# Variants of a minibinder against a bacterial HPt domain, one replacement at a time

The target is the HPt domain-containing protein from Bacteria.

Target sequence: MFDNIFDWNLAISRAGGNKDLAHELTGLLAETIKELKPKISEAWASGQIDIASQLTHKLHGGVAYTGAQALQAAAKKFEQATKAGSKDASTYEELYNAMLAFETFVKELD

Starting binder: MSSSSSSSEESEKAKRRILELAEDAMEYHKKQLDRLKKIVRKKVKKSKGSSEENVENIIRAMESLHDEKEEDFMEDVEEALEALQ

Folding the sequences together gives this model.
Amino acid sequence: MFDNIFDWNLAISRAGGNKDLAHELTGLLAETIKELKPKISEAWASGQIDIASQLTHKLHGGVAYTGAQALQAAAKKFEQATKAGSKDASTYEELYNAMLAFETFVKELD
Amino acid sequence: MSSSSSSSEESEKAKRRILELAEDAMEYHKKQLDRLKKIVRKKVKKSKGSSEENVENIIRAMESLHDEKEEDFMEDVEEALEALQ
Repeated sequence: MFDNIFDWNLAISRAGGNKDLAHELTGLLAETIKELKPKISEAWASGQIDIASQLTHKLHGGVAYTGAQALQAAAKKFEQATKAGSKDASTYEELYNAMLAFETFVKELD
Repeated sequence: MSSSSSSSEESEKAKRRILELAEDAMEYHKKQLDRLKKIVRKKVKKSKGSSEENVENIIRAMESLHDEKEEDFMEDVEEALEALQ
């Protein structure tokens, strides 16, 4: 139940049953993470939690079209905590680890 | 309140920052959606047995989810602006 890195059946369903499309959308999410992960990390490290939260919101579009449920949950938790003004590092670490886990998953696909 | 100008300036600056970040995030989502629609049209049309209706159904689902997420996002933005009073 927990630690579901990626639900491939969900990703294919969201792609209308097209496996090649599901793969391409998953790769696009990996490109998005490559762009946003360092920016989120920099914003967090510099204490700009409002920027880190808004950058994390940018991930939601890509996540919604794939099966990256663990990343989706981590992003939601982090965004909710930072909008409440929390500077607690636990949700940030969970988000960062989920992004790394997804990147590793994508590398193992091909 | 005599010091409201200093507090008001900080609050106004913070509100402007939130609105700028919100607009940037919304534009990013719009560009991402446009890119995704191009991918869907290209990939699905190349798949044998695919119809124009199937392409449009996938795109419509993407647009519906996009609209839902933007509504949630705007609610978060409004809450953040209210917290800056």

All structures and binding outcomes here come from a structure prediction model; no assay has measured any of them.

1. The starting design is our first parent, and the first variant is F73L, in the binder's helix 2. It is expected to reduce affinity. In the parent, F73 rests against the target's Q54 and H57. With L73, the model finds no pose it trusts. Leucine is still greasy but has no ring, so the likely loss is the flat aromatic surface against H57. The parent stays.

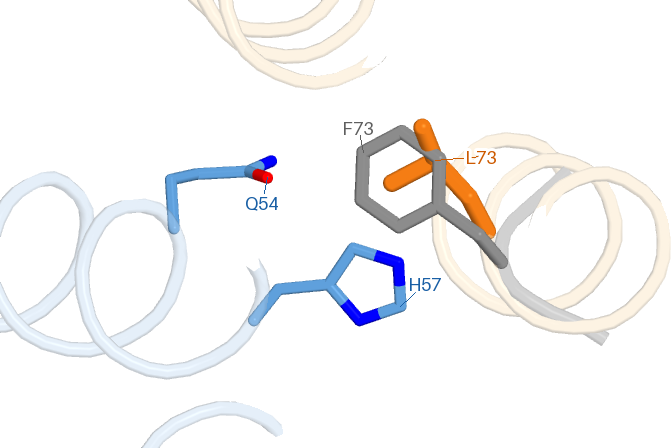
Close-up of F73L, laid onto the earlier design's pose, with the old side chain in gray, the new one in orange and target residues Q54 and H57 in blue. Here and below, any dashes link polar atoms that lie close in one sampled model; some don't hold up in repeat predictions, and the text doesn't count them.

2. Next comes D76V, further along helix 2. This too is expected to reduce affinity. D76 lies against the target's K83, with the like-charged E79 close by. V76 leaves the model without a reliable pose. Valine carries no charge, so it probably gives up the attraction to K83, even though it also removes the repulsion from E79. The parent is unchanged.

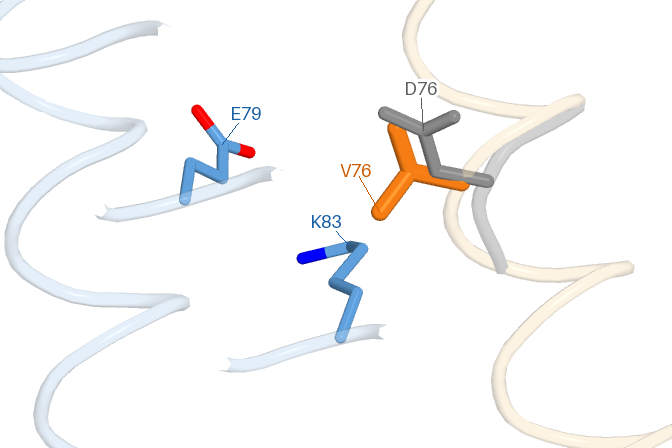
Close-up of D76V, laid onto the earlier design's pose, with target residues E79 and K83.

3. Now three replacements together: R17E + D24E in helix 1 and L65Q in helix 2. The variant is expected to reduce affinity, and its pose is not trustworthy. In the parent, R17 forms a salt bridge with the target's D50 and touches I51, D24 pairs with K58, and L65 sits on A64 and Y65. E17 would set negative against negative at D50, a plausible reason for the loss. D24E keeps its charge, while L65Q puts a polar group on a greasy contact. The three can't be separated, and the parent stays.

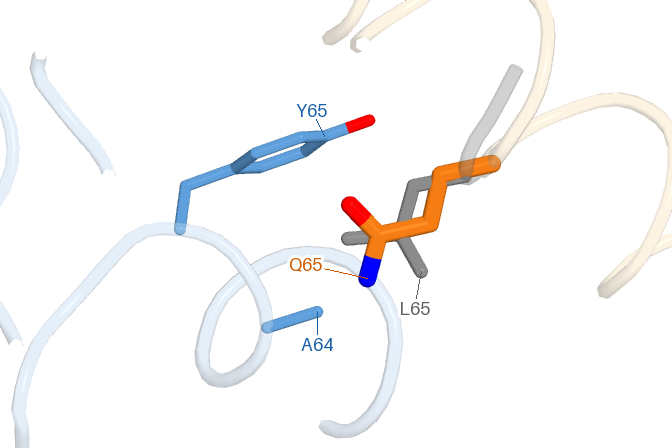
Close-up of L65Q, with target residues A64 and Y65.

4. Back to position 76 with D76P. It is expected to reduce affinity. The acid beside K83 and E79 is replaced by a ring that has no charge and fits poorly inside a helix. Again no dependable pose comes out. Helix disruption may add to the lost charge here, but the prediction can't tell us how much. We keep the parent.

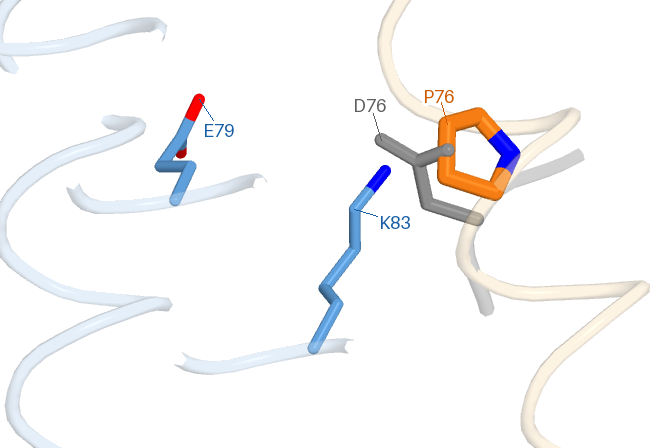
Close-up of D76P, with target residues E79 and K83.

5. The next variant is D24Q, a single replacement in helix 1. It is expected to reduce affinity. D24 makes a salt bridge with the target's K58. Q24 is polar and a little longer, but neutral, and the model no longer commits to a pose. The simplest inference is that K58 wants a negative partner. The parent carries on.

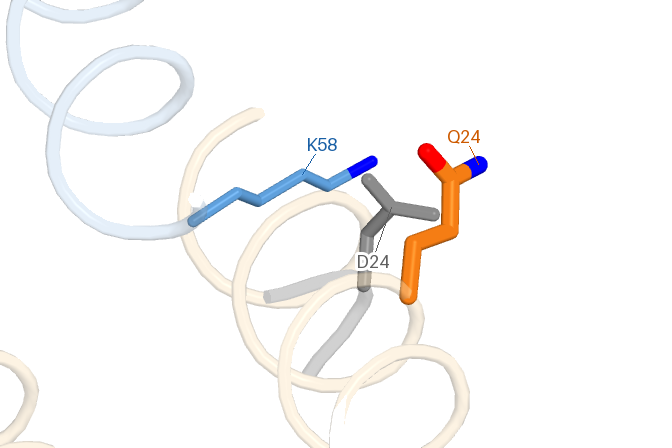
Close-up of D24Q, with target residue K58.

6. Here we have R17H + K43Y in helix 1 and F73R in helix 2. The variant is expected to reduce affinity, with no convincing pose. The parent's R17 pairs with D50, K43 pairs with E24, and F73 covers Q54 and H57. Y43 has no positive charge to offer E24, and R73 swaps an aromatic ring for a charged chain. Either could contribute, as could H17, and nothing here isolates one. The parent remains.

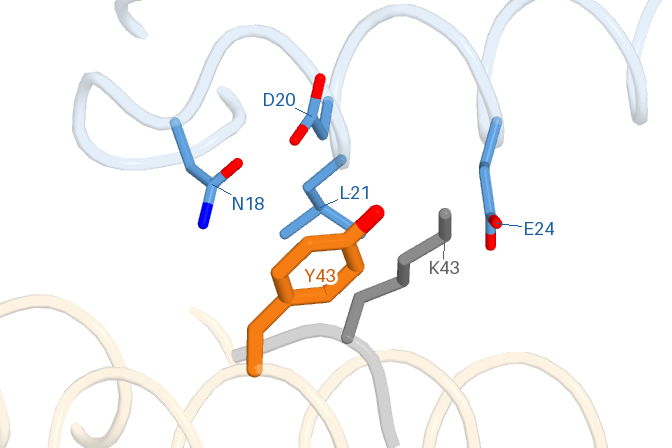
Close-up of K43Y, with target residues N18, D20, L21 and E24.

7. Three helix 1 positions change next: R17L + A25R + R35V. The variant is expected to reduce affinity. The parent's R17 and R35 form salt bridges with the target's D50 and E31, and little A25 nestles against K58. L17 and V35 cannot make those pairs, and R25 brings positive charge towards a lysine. The lost charge matching is a likely cause, shared among the three in unknown proportion. The pose is again unreliable, and the parent stays.

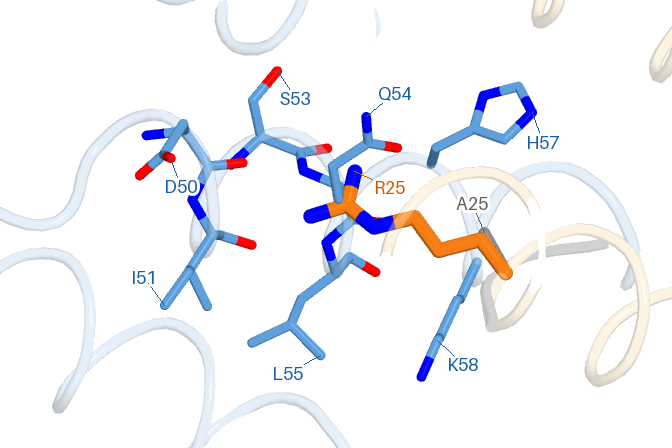
Close-up of A25R, laid onto the earlier design's pose, with target residues D50, I51, S53, Q54, L55, H57 and K58.

8. This variant combines R17N + L33I in helix 1 with L65A in helix 2. It is expected to reduce affinity. R17 again gives up its charge opposite D50. L33 has only a light touch on Y65, and isoleucine is about the same size. A65 is much smaller than the leucine that covers A64 and Y65. Lost charge and lost greasy surface are both reasonable suspects, but with no firm pose we can't choose. The parent is kept.

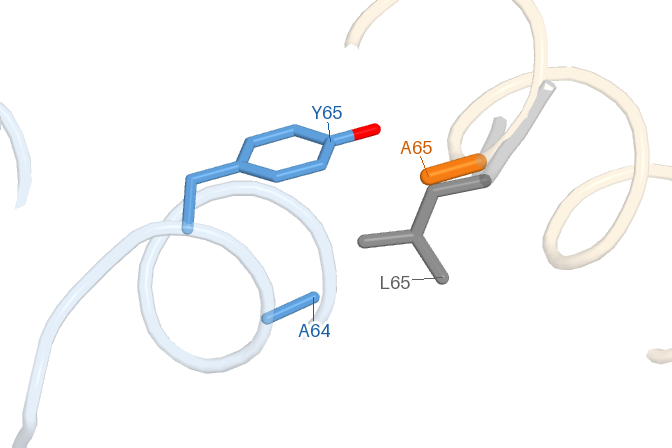
Close-up of L65A, with target residues A64 and Y65.

9. I39M is a single replacement in the middle of helix 1. It is expected to leave affinity about the same. I39 touches the target's E24; M39 reaches L21 and L28 as well. Both side chains are greasy and of similar size, which may be why the extra contacts bring no clear benefit. The parent stays as it was.

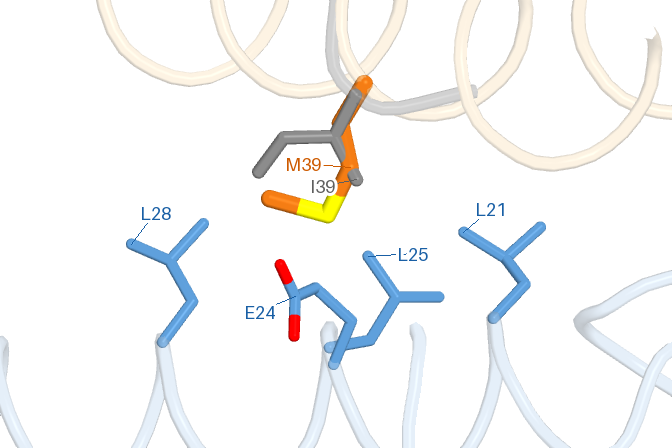
Close-up of I39M, with target residues L21, E24, L25 and L28.

10. In helix 2 we try K69P. It is expected to reduce affinity. K69 only grazes the target's H57, so there is little direct contact to lose. Yet the model can't place the variant with confidence. Proline tends to break helices, so the damage is probably to the binder's own shape. We hold on to the parent.

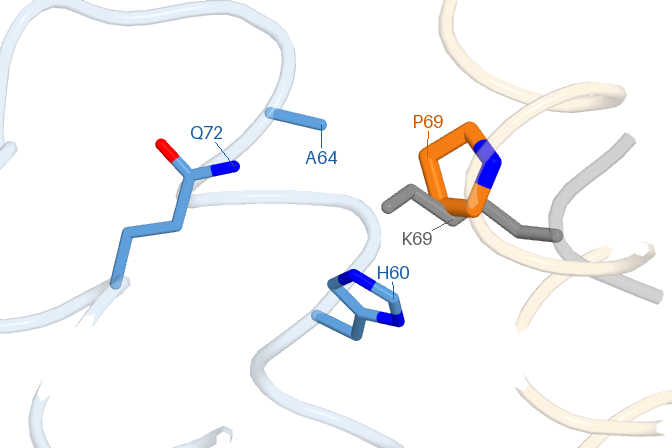
Close-up of K69P, with target residues H60, A64 and Q72.

11. M62L, also in helix 2, looks like a mild replacement. It is expected to reduce affinity. In the parent, M62 lies on the target's Y65, and its backbone hydrogen-bonds to that same residue. L62 is also greasy, and its backbone could in principle do the same, but no trusted pose appears. The contacts don't explain this one. The parent stays.

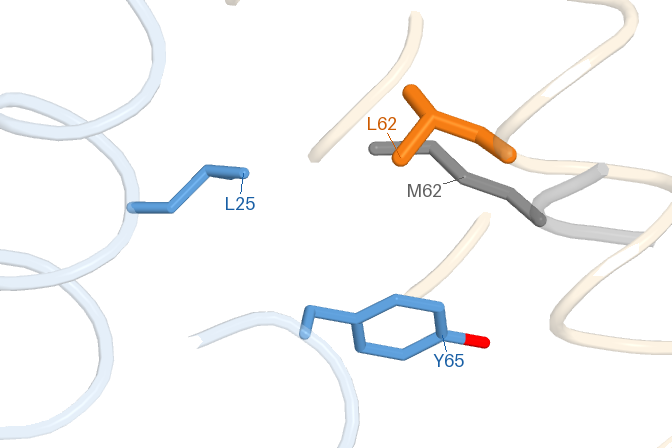
Close-up of M62L, with target residues L25 and Y65.

12. Now H29N, in helix 1. It is expected to enhance affinity strongly. H29's side chain hydrogen-bonds to the backbone of the target's H57 and rests on that residue. N29 makes only light contact with H57, K58 and G61. Elsewhere, the binder's E70 gains a hydrogen bond to H57, and D76 is no longer listed close to E79. Asparagine is smaller and may ease the fit, but these contacts hardly account for so large a gain. H29N becomes the new parent.

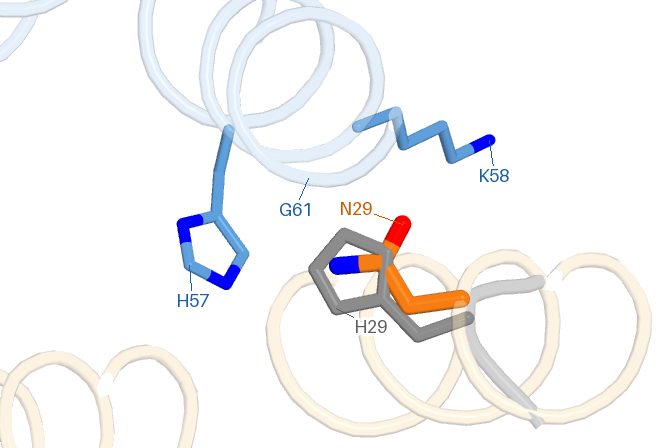
Close-up of H29N, with target residues H57, K58 and G61.

13. On that parent we place Y28R + I39Y in helix 1 and L65V in helix 2. The variant is expected to reduce affinity strongly. Y28 hydrogen-bonds to the target's E35 and lies on E35 and K58, I39 touches E24, and L65 covers Y65. The new pose can't be trusted. R28 would bring positive charge near K58, but also near E35, so charge alone settles nothing. V65 offers less surface to Y65. The blame can't be divided, and the H29N parent stays.

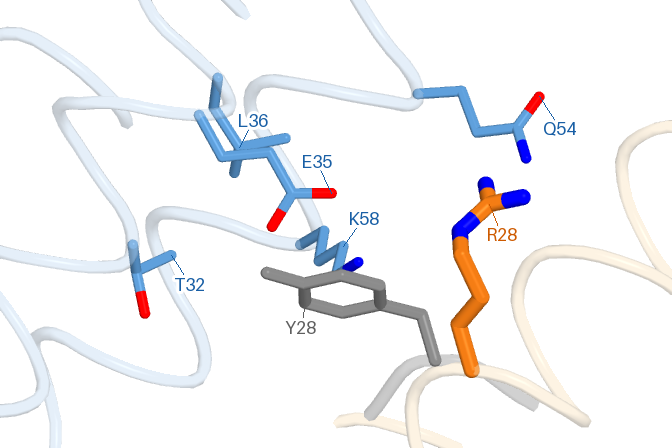
Close-up of Y28R, with target residues T32, E35, L36, Q54 and K58.

14. L36V trims one side chain in helix 1. It is expected to enhance affinity. L36 sits on the target's L28 and Y65; V36 sits on L25 and Y65. Around it, L33 now rests on Y65 and I39 on L25, while L65 trades Y65 for R14 and I58 loses A15. A smaller greasy residue perhaps lets its neighbors settle closer. The replacement is carried forward.

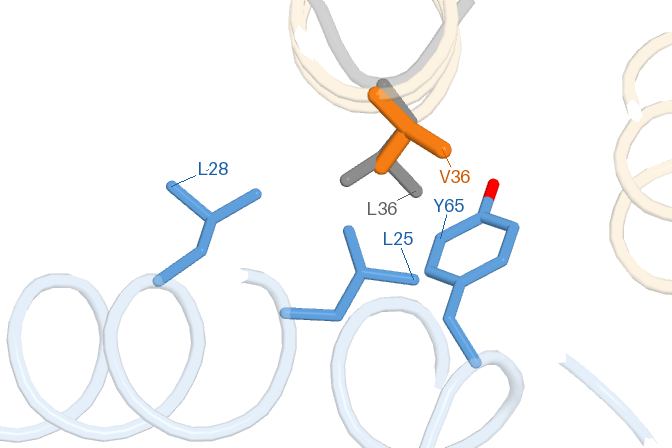
Close-up of L36V, with target residues L25, L28 and Y65.

15. S47Q falls in the loop between the helices. It is expected to leave affinity about the same. S47 hydrogen-bonds to the target's N18, and so does Q47. R17 also touches D50 in the new pose. Both side chains are polar and uncharged, which fits the flat result. The parent doesn't change.

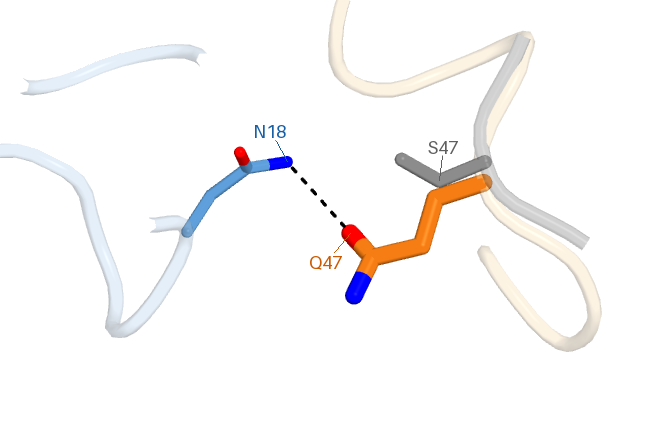
Close-up of S47Q, with target residue N18.

16. Next, M1N + S3V near the binder's start, together with K69W in helix 2. The variant is expected to enhance affinity. Positions 1 and 3 have no steady target contact before or after. K69 touches A64, whereas W69 lies over H57, H60 and G61, and its side chain hydrogen-bonds to the backbone of H57. N29 now makes that kind of bond too, and L65 regains Y65, while E70 loses its bond to H57. The large aromatic ring is the likeliest contributor, though it was not tested alone. All three replacements join the parent.

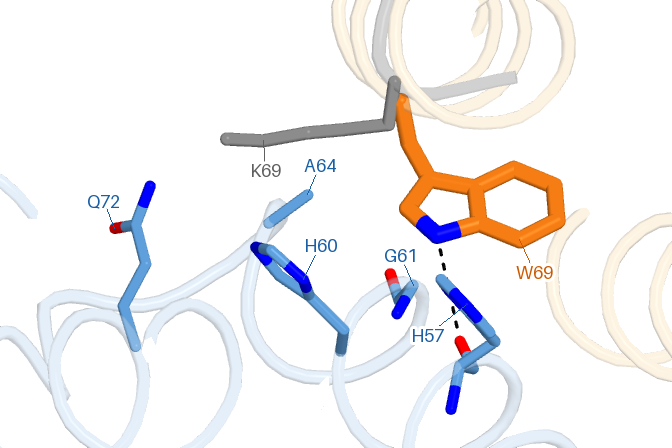
Close-up of K69W, with target residues H57, H60, G61, A64 and Q72.

17. K42R in helix 1, S47Q in the loop and D76M in helix 2 come together. The variant is expected to reduce affinity. R42 gains a salt bridge with the target's E24, and Q47 keeps the bond to N18. D76, however, has a salt bridge with K83 in this parent, and M76 replaces it with greasy contact to E79, Q80 and K83. L65 also loses Y65. The lost charge pair is a fair suspect, but this variant alone can't prove it. The parent stays.

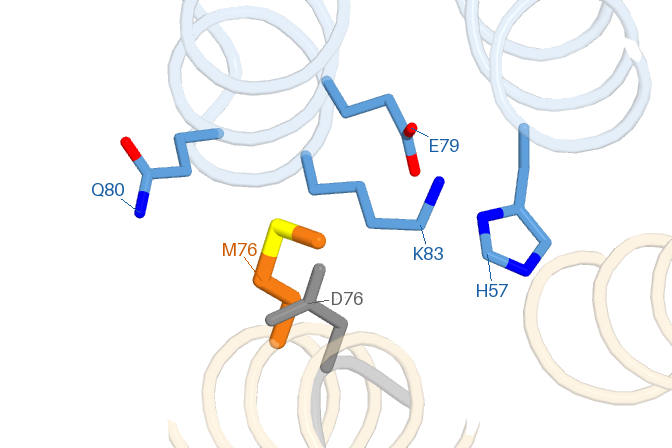
Close-up of D76M, within the triple variant, with target residues H57, E79, Q80 and K83.

18. So here is D76M by itself. It is expected to reduce affinity. M76 again touches E79, Q80 and K83 without the salt bridge to K83, and W69 loses its hydrogen bond to the backbone of H57. With the other two replacements absent, D76M is enough for a predicted loss. Charge at K83 seems to matter more than added greasy contact. The parent stands.

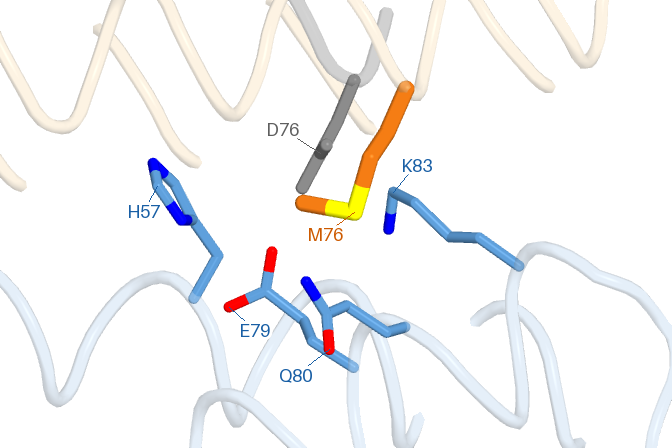
Close-up of D76M as a single replacement, with target residues H57, E79, Q80 and K83.

The best design overall is therefore the parent from variant 16, carrying M1N + S3V + H29N + L36V + K69W. Compared with the starting design, it is expected to enhance affinity strongly.

Final binder: NSVSSSSSEESEKAKRRILELAEDAMEYNKKQLDRVKKIVRKKVKKSKGSSEENVENIIRAMESLHDEWEEDFMEDVEEALEALQ

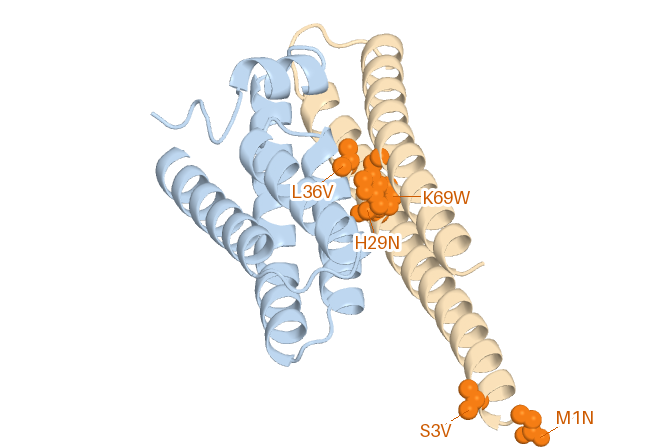
The whole final complex, with the target in pale blue, the binder in pale orange and the side chains that differ from the start as orange spheres.

What, then, does this target want from a binder? The predictions favor matched charge at the edges: an acid at 24 for K58, an acid at 76 for K83, and probably bases at 17 and 43 for D50 and E24. The case is firmest at 76, where valine, proline and methionine each fall short alone, and at 24, where neutral glutamine does. Positions 17 and 43 changed only in company.

Around Y65, they favor greasy side chains that fit: valine at 36, methionine at 62 and, less certainly, leucine at 65. Position 39 accepts isoleucine or methionine. Near H57, they favor phenylalanine at 73, asparagine at 29 and probably tryptophan at 69. In the loop, 47 needs only a polar group that reaches N18.

What to avoid is proline within helix 2, neutral replacements for the acids facing K58 and K83, and the assumption that more contacts mean tighter predicted binding.